User: The target is a GYD domain-containing protein from a SAR202 cluster bacterium.

Target sequence: MPRFILELAPSNGFYKSLVDNPRDRMTELAPVMQQAGLTWEQRYYVVGENKLIDIVSGDSDAVQALLLAVMSSPGFASATCRQITTSAETVPILQRAKESSFRPPSSS

Starting nanobody, numbered sequentially: QVQLVESGGGLVQPGGRLRLSCAASGFLKGYLALQWYRQSPGTERELVAAIYILDDETDYGDSVKGRFTISRDNAKTTVYLEMNSLKPEDTATYYCSARNFKGEYWGRGTQVTVSS

Folding the sequences together gives this model.
């Protein structure tokens, strides 16, 4: 299942809402992520910046639908999404690269 | 099947208050927006208030800003509209709406009438 890193910049209202009513947004938004068909690994708040990091996995069209919903929300200034792989997930990808036919000729 | 059911409408004098409720029956999960709309005869529906879940923002129509408050129950898909300082111009059918990734759902409406 493909994994993605989402970086979001929410509006000032987002933080004020959470300061006024402290709560775990992952619990609150879990039904949204489930309805989108996504597995939500973790949300990180970047200390000292206006940035949220969400690690999600799922089909690329499901992630794109979530990104478009975020970009259509009035309270996000920016959103980016990139596919990522863990160190362990990358091992079979490295094996496929090793097995590719591209080899430079030997010099002599 | 998802159904939205509004309640709390009625007849109230100018300056009065009402609290509308909207409850989902069925399988509404993972909503992106919860909204109240209103419509008077001969007009188009207009947005009264909204909660957007992804950014936790609220929005209000200009004519109700400062007088109406939208809220929701933390554990449920119940949404409320607190209506204060009601005016005859607020007379309308009020509709609850919810949107998720599958579609948009509407209630049948509840009547609010503001007159002496």
């Amino acid at each position: 299942m493909p994994r993605f890193i989402l970086e979001l910049a929410p509006s000032n209202g987002f933080y004020k809402s959470l300061v006024d009513n402290p709560r775990d947004r992952m619990t609150e938004l879990a039904p949204v992520m489930q309805q989108a068909g996504l597995t939500w690994e973790q949300r990180y708040y970047v200390v000292g910046e206006n940035k949220l990091i969400d690690i999600v996995s799922g089909d690329s069209d499901a992630v794109q639908a979530l990104l478009l919903a975020v970009m259509s929300s009035p309270g996000f200034a920016s959103a980016t999404c990139r596919q990522i792989t863990t160190s362990a997930e990358t091992v079979p990808i490295l094996q496929r690269a090793k097995e590719s036919s591209f080899r430079p000729p030997s010099s002599s | 099947q998802v159904q939205l059911v509004e309640s709390g409408g009625g007849l109230v004098q100018p300056g009065g208050r009402l609290r509308l409720s909207c409850a989902a029956s069925g399988f509404l999960k993972g909503y992106l927006a919860l909204q109240w709309y209103r419509q008077s005869p001969g007009t188009e529906r207009e947005l009264v208030a909204a909660i957007y879940i992804l950014d936790d923002e609220t929005d209000y129509g200009d004519s109700v800003k400062g007088r109406f408050t939208i809220s929701r129950d933390n554990a449920k898909t119940t949404v409320y509209l607190e209506m204060n300082s009601l005016k005859p111009e607020d007379t309308a059918t009020y509709y609850c709406s919810a949107r998720n990734f599958k579609g948009e759902y509407w209630g049948r409406g509840t009547q609010v009438t503001v007159s002496s």

Advisor: Every structure and binding outcome here is a computed prediction, with no experiment behind it.

User: Which direction does predicted binding move with Asp55Phe/Asp56Gly in the nanobody?

Advisor: Sharply downward. In the starting CDR2, Asp55 hydrogen-bonds to the backbone of target Gly75, while Asp56 hydrogen-bonds to target Ser17 and forms a salt bridge with Arg23. Neither new residue can make those side-chain bonds, and glycine may also loosen the loop. The mutant has no reliable pose, so the blame cannot be divided.

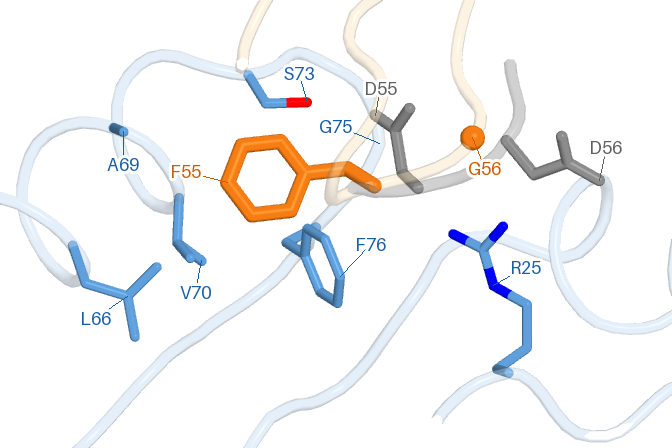
Asp55Phe/Asp56Gly near target Arg25, Val70, Gly75 and Phe76, with old side chains gray, new ones orange and target residues blue. The close-ups each come from a single predicted structure, whose polar contacts are dashed; only those that persist from model to model count as bonds in the text.

User: True or false: Leu54Tyr/Asn100Asp would cost the starting binder some of its predicted binding.

Advisor: True, and a great deal is lost. Leu54 in CDR2 rests against target Ala69 and Val70, its backbone bonded to Arg25, and Asn100 in CDR3 lies against target Gln35. Tyrosine may be too bulky for that nonpolar spot, or the new charge may be unwelcome, but no dependable complex emerges to show which.

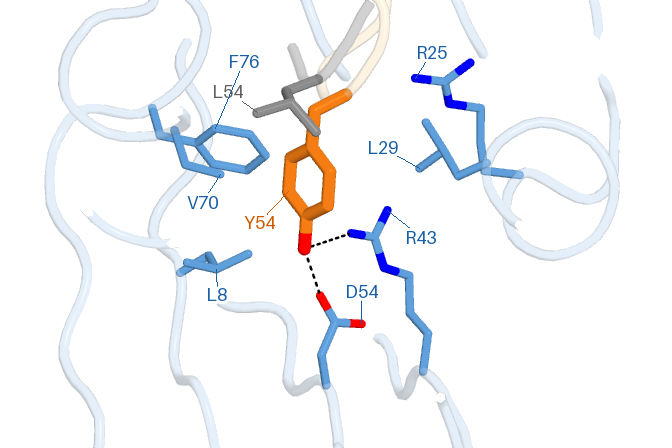
Leu54Tyr among target Arg25, Leu29, Val70 and Phe76.

User: Does Asp55Tyr/Phe101Trp reduce the binder's predicted affinity?

Advisor: Yes, affinity seems to decrease. Phe101 in CDR3 covers a helical patch of target Gln35, Ala36, Ala65, Leu66 and Ala69. Tryptophan could overfill it, while tyrosine replaces the aspartate bonded to target Gly75. The mutant's placement is uncertain, so either could be responsible.

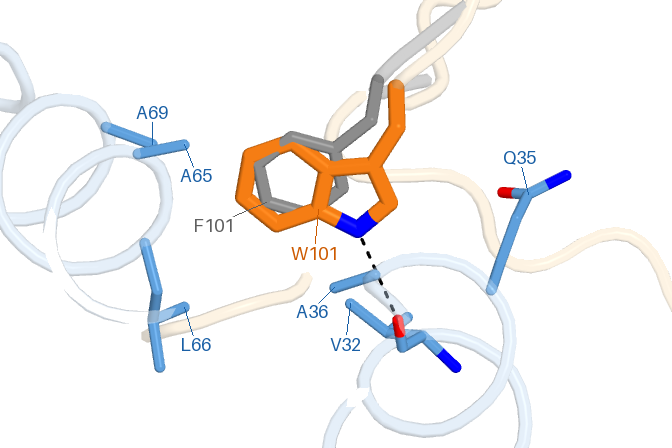
Phe101Trp beside target Gln35, Ala36, Ala65, Leu66 and Ala69.

User: Rate Tyr52Asn/Phe101Leu as positive, negative or null for predicted affinity.

Advisor: Strongly negative, most likely. Tyr52 in CDR2 lies against target Pro74, and aromatic rings pair well with proline. This mutant removes both that ring and the one at binder position 101. Lost packing is a plausible cause, though there is no trustworthy pose to inspect. The starting design remains the running best.

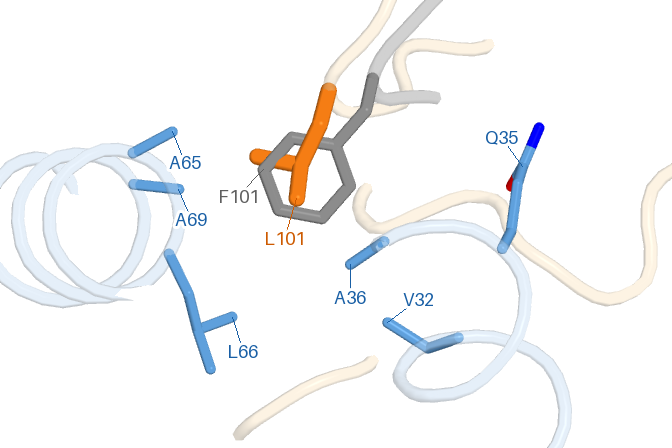
Phe101Leu facing target Val32, Gln35, Leu66 and Ala69.

User: Which way is binding predicted to move with Tyr31Phe/Asp55Phe?

Advisor: Upward, and this becomes the running best. Phe55 gives up the aspartate's hydrogen bond but keeps touching target Gly75 and Phe76, and reaches Pro10, Phe14, Val70 and Ser73 too. Filling that largely nonpolar pocket seems to outweigh a few contacts lost elsewhere. Binder residue 31 in CDR1 only grazes target Val32 either way, so Phe55 is the likelier contributor, though it is not tested alone. This also casts suspicion on Asp56Gly in the first mutant.

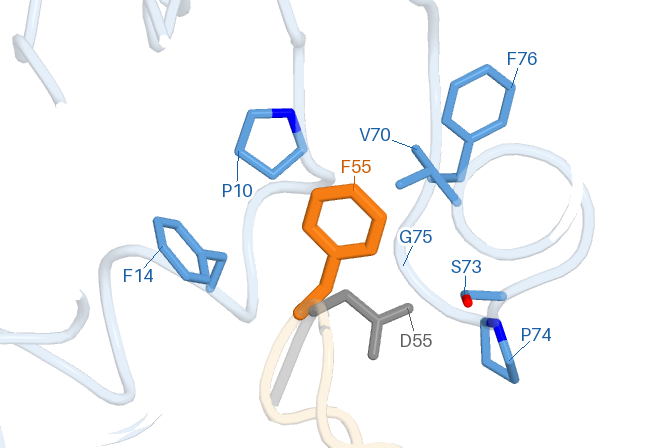
Asp55Phe with target Pro10, Phe14, Val70, Ser73, Gly75 and Phe76.

User: True or false: adding Lys29Asp/Lys102Ser would cost some predicted binding.

Advisor: False; it gains binding, and both replacements are carried forward. Lys102 in CDR3 only brushes target Gln35, whereas the short Ser102 hydrogen-bonds to it. Binder residue 29 in CDR1 touches target Pro31 before and after. The new bond may help, as may shedding positive charge near a site containing target Arg23 and Arg25.

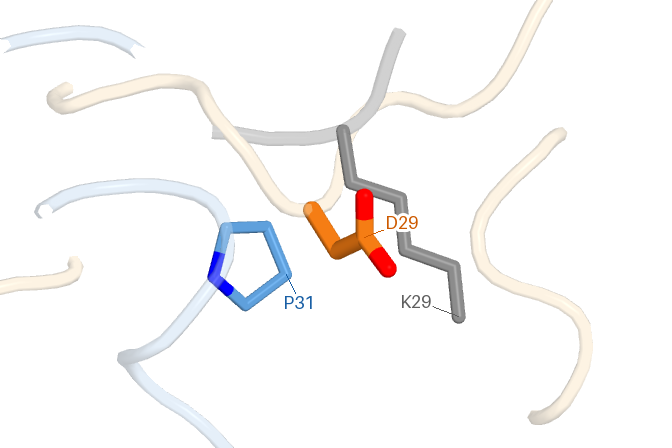
Lys29Asp next to target Pro31.

User: Does Tyr52Gln/Ser102Thr reduce the running best's modelled affinity?

Advisor: Yes, it appears to fall. Gln52 still meets target Pro74, but without a ring, and binder Glu57 loses its contact with that proline. Thr102 keeps a hydroxyl yet no longer bonds to target Gln35, perhaps because its extra methyl changes how it sits.

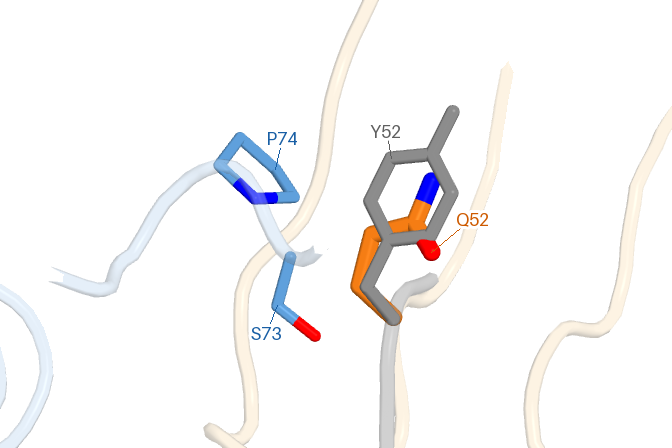
Tyr52Gln by target Ser73 and Pro74.

User: Is Gly30Arg/Leu32Val positive, negative or null for predicted affinity?

Advisor: Most likely negative, by a wide margin. In CDR1, Arg30 presses against target Pro31 and Gln35, which the glycine merely skims. The shorter Val32 loses the leucine's contact with target Ala69 and only grazes the target's own Val32. These shifts hardly explain so large a drop; the loop may need glycine's flexibility.

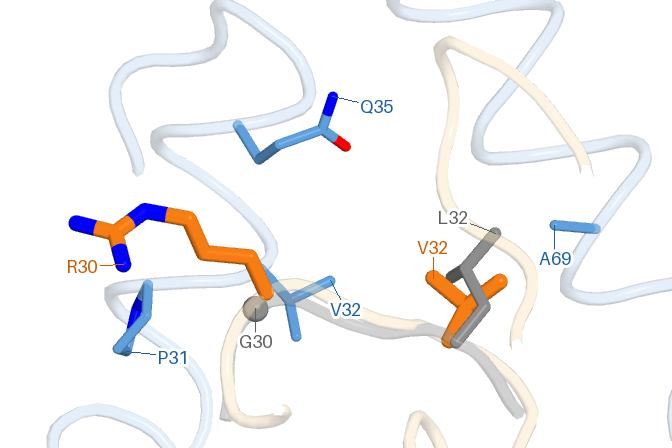
Gly30Arg/Leu32Val opposite target Pro31, Val32, Gln35 and Ala69.

User: Where does predicted binding go with Phe55Leu/Glu57Asn?

Advisor: Downward. Leu55 retains target Val70 and Phe76 but no longer reaches Pro10 or Phe14, suggesting that it fills the pocket less well than the ring. Next along in CDR2 after Asp56, Asn57 trades the glutamate's hydrogen bond to target Ser11 for one to the Pro74 backbone, which may also matter.

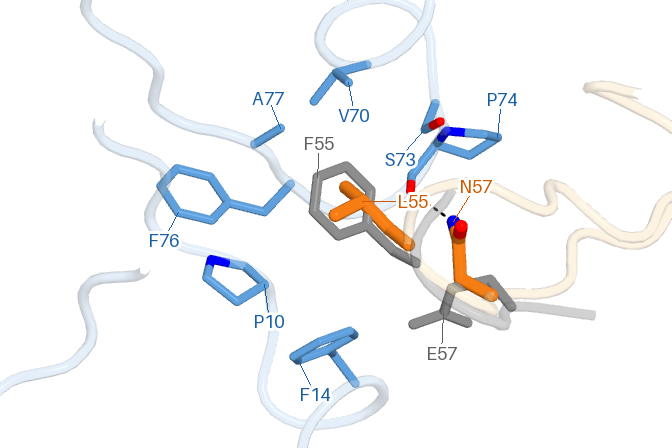
Phe55Leu/Glu57Asn around target Pro10, Phe14, Val70, Pro74 and Phe76.

User: True or false: Phe55Ile/Asp56Glu would cost the running best some computed binding.

Advisor: True, and the loss is large. Of the pocket residues, Ile55 touches only target Ser73. Glu56 keeps the bonds to target Ser17 and Arg23 and adds a salt bridge to Arg25, but its greater length brings it near the like charge of target Glu28. The extra bridge apparently cannot offset that repulsion and the vacated pocket.

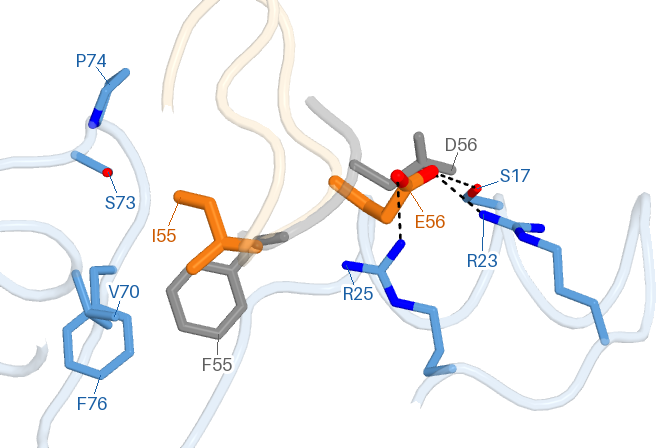
Phe55Ile/Asp56Glu with target Ser17, Arg23, Arg25, Ser73 and Phe76.

User: Is Glu57Asp/Phe101Ile expected to reduce affinity?

Advisor: Yes, it seems to drop steeply. The shorter Asp57 may not reach target Ser11, and branched Ile101 may fit poorly where the flat ring spans target Ala36, Ala65, Leu66 and Ala69. Both ideas are tentative, since the mutant finds no convincing position on the target.

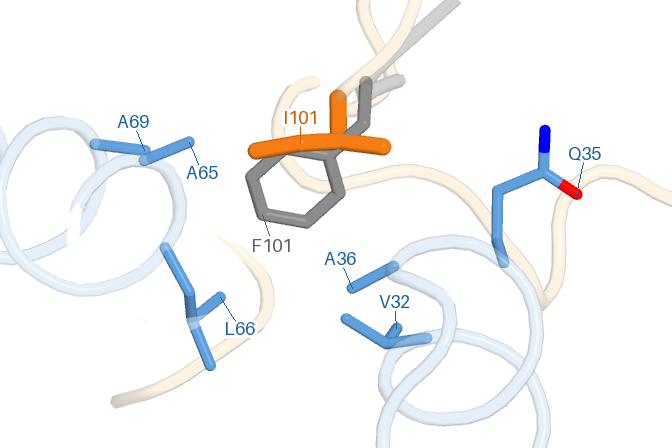
Phe101Ile near target Ala36, Ala65, Leu66 and Ala69.

User: Rate Phe55Ala/Asn100His as positive, negative or null for modelled affinity.

Advisor: Negative, most likely. Ala55 touches only target Gly75 and Phe76, leaving much of the pocket empty. His100 lies against target Gln35 as the asparagine does, but binder Phe101 loses its backbone bond to that glutamine. Either disturbance could contribute.

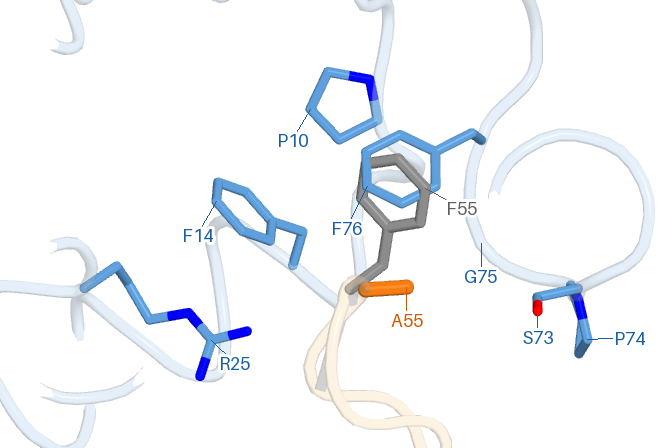
Phe55Ala with target Pro10, Phe14, Gly75 and Phe76.

User: Which direction does computed binding take with Tyr52Met/Asn100Ile?

Advisor: Far downward. Methionine replaces the ring on target Pro74 with a flexible chain, and isoleucine puts a branched, nonpolar group beside polar target Gln35. Either might fit badly, but the pose is too uncertain to reveal new contacts.

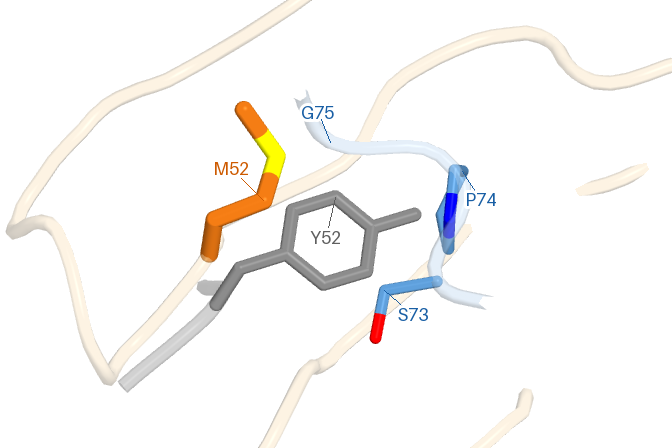
Tyr52Met alongside target Ser73, Pro74 and Gly75.

User: True or false: Glu57Val/Arg99Lys would cost some predicted binding.

Advisor: False; binding improves, and this mutant becomes the running best. Val57 gives up the bond to target Ser11 and the contact with Gly75 but stays against Pro74, while binder Leu54 gains contact with target Ser73. A compact nonpolar group may suit the proline, and the Ser11 bond looks dispensable. Binder residue 99 in CDR3 has no consistent target contact in either form, so any effect there is presumably indirect.

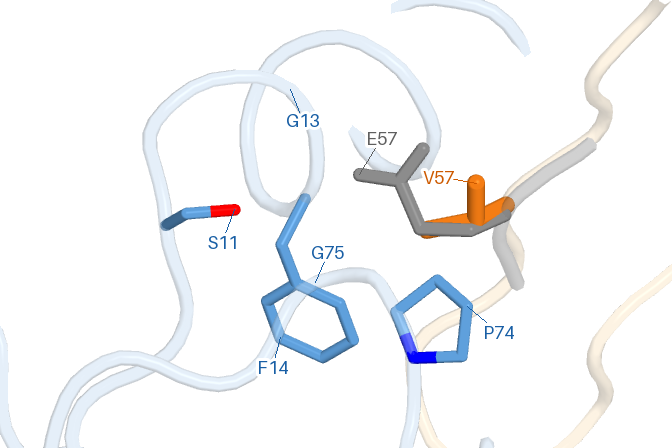
Glu57Val near target Ser11, Pro74 and Gly75.

User: Does Phe55Asp/Lys99Arg reduce predicted affinity?

Advisor: Yes, affinity seems to decrease. Both positions return to their starting residues. Asp55 hydrogen-bonds to target Ser73 and the Gly75 backbone but abandons Pro10, Phe14 and Val70, and the salt bridge from binder framework Arg72 to target Glu28 disappears. Since Arg99 makes no lasting contact, the likelier reading is that these hydrogen bonds cannot substitute for the ring's packing.

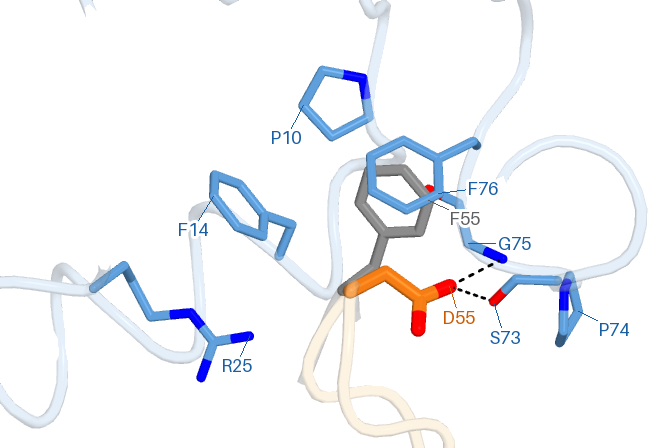
Phe55Asp with target Pro10, Phe14, Ser73, Gly75 and Phe76.

User: Would Phe55Lys/Asn100His be positive, negative or null for predicted affinity?

Advisor: Heavily negative, most likely. The nanobody docks differently: Lys55 leaves the pocket for target Ala36, and His100 moves from target Gln35 to Arg25 and Ser73. His100 causes no such rearrangement when paired with Ala55, which points to the cost of burying lysine's charge in a nonpolar pocket.

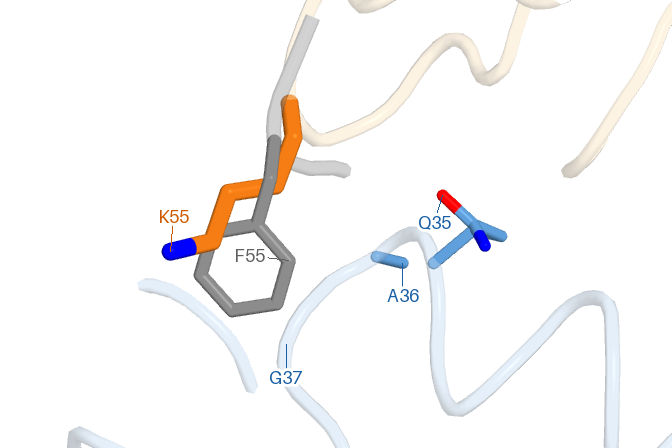
Phe55Lys near target Gln35, Ala36 and Gly37, with the old binder laid onto the new pose.

User: Which way does predicted binding move with Gly30Val/Asp56Gln?

Advisor: Steeply downward, so neither replacement is kept. Neutral Gln56 cannot preserve the aspartate's salt bridge to target Arg23, and Val30 may strain CDR1 where glycine skims target Pro31, Val32 and Gln35. No credible pose is found to separate the two.

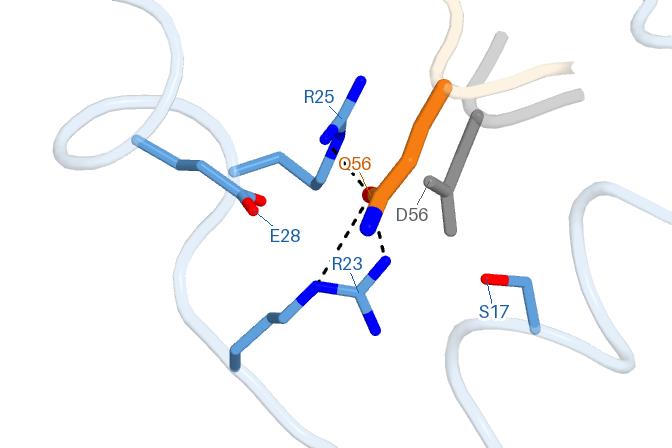
Asp56Gln near target Ser17, Arg23, Arg25 and Glu28.

User: Which design is best overall?

Advisor: The one carrying Lys29Asp/Tyr31Phe/Asp55Phe/Glu57Val/Arg99Lys/Lys102Ser. It is predicted to bind far better than the starting nanobody, with a confidently modelled interface.

Final sequence: QVQLVESGGGLVQPGGRLRLSCAASGFLDGFLALQWYRQSPGTERELVAAIYILFDVTDYGDSVKGRFTISRDNAKTTVYLEMNSLKPEDTATYYCSAKNFSGEYWGRGTQVTVSS

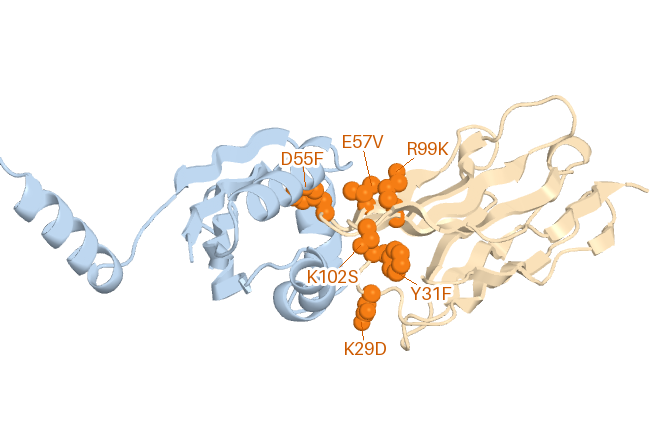
The whole final complex, with the target pale blue, the binder pale orange and side chains that differ from the start as orange spheres.

User: What does this target want from a binder?

Advisor: The predictions favor a phenylalanine on each of two largely nonpolar surfaces. Binder Phe55 fills the pocket formed by target Pro10, Phe14, Val70, Ser73, Gly75 and Phe76, and binder Phe101 covers target Ala36, Ala65, Leu66 and Ala69. Binder Leu54 adds packing on target Ala69 and Val70, while a ring at binder position 52 and a small nonpolar residue at 57 suit target Pro74.

Around that core, they favor short polar side chains: binder Asp56 for target Ser17 and Arg23, and binder Asn100 and Ser102 at target Gln35. The backbones of binder Ile53 and Leu54 bond to target Arg25, that of binder Phe101 bonds to target Gln35, and framework Arg72 pairs with target Glu28.

The predictions argue against aliphatic or charged residues at binder position 55, removing or lengthening the acid at 56, and replacing Gly30, Tyr52 or Phe101. Because replacements always come in pairs, each single preference is an inference, best supported at position 55.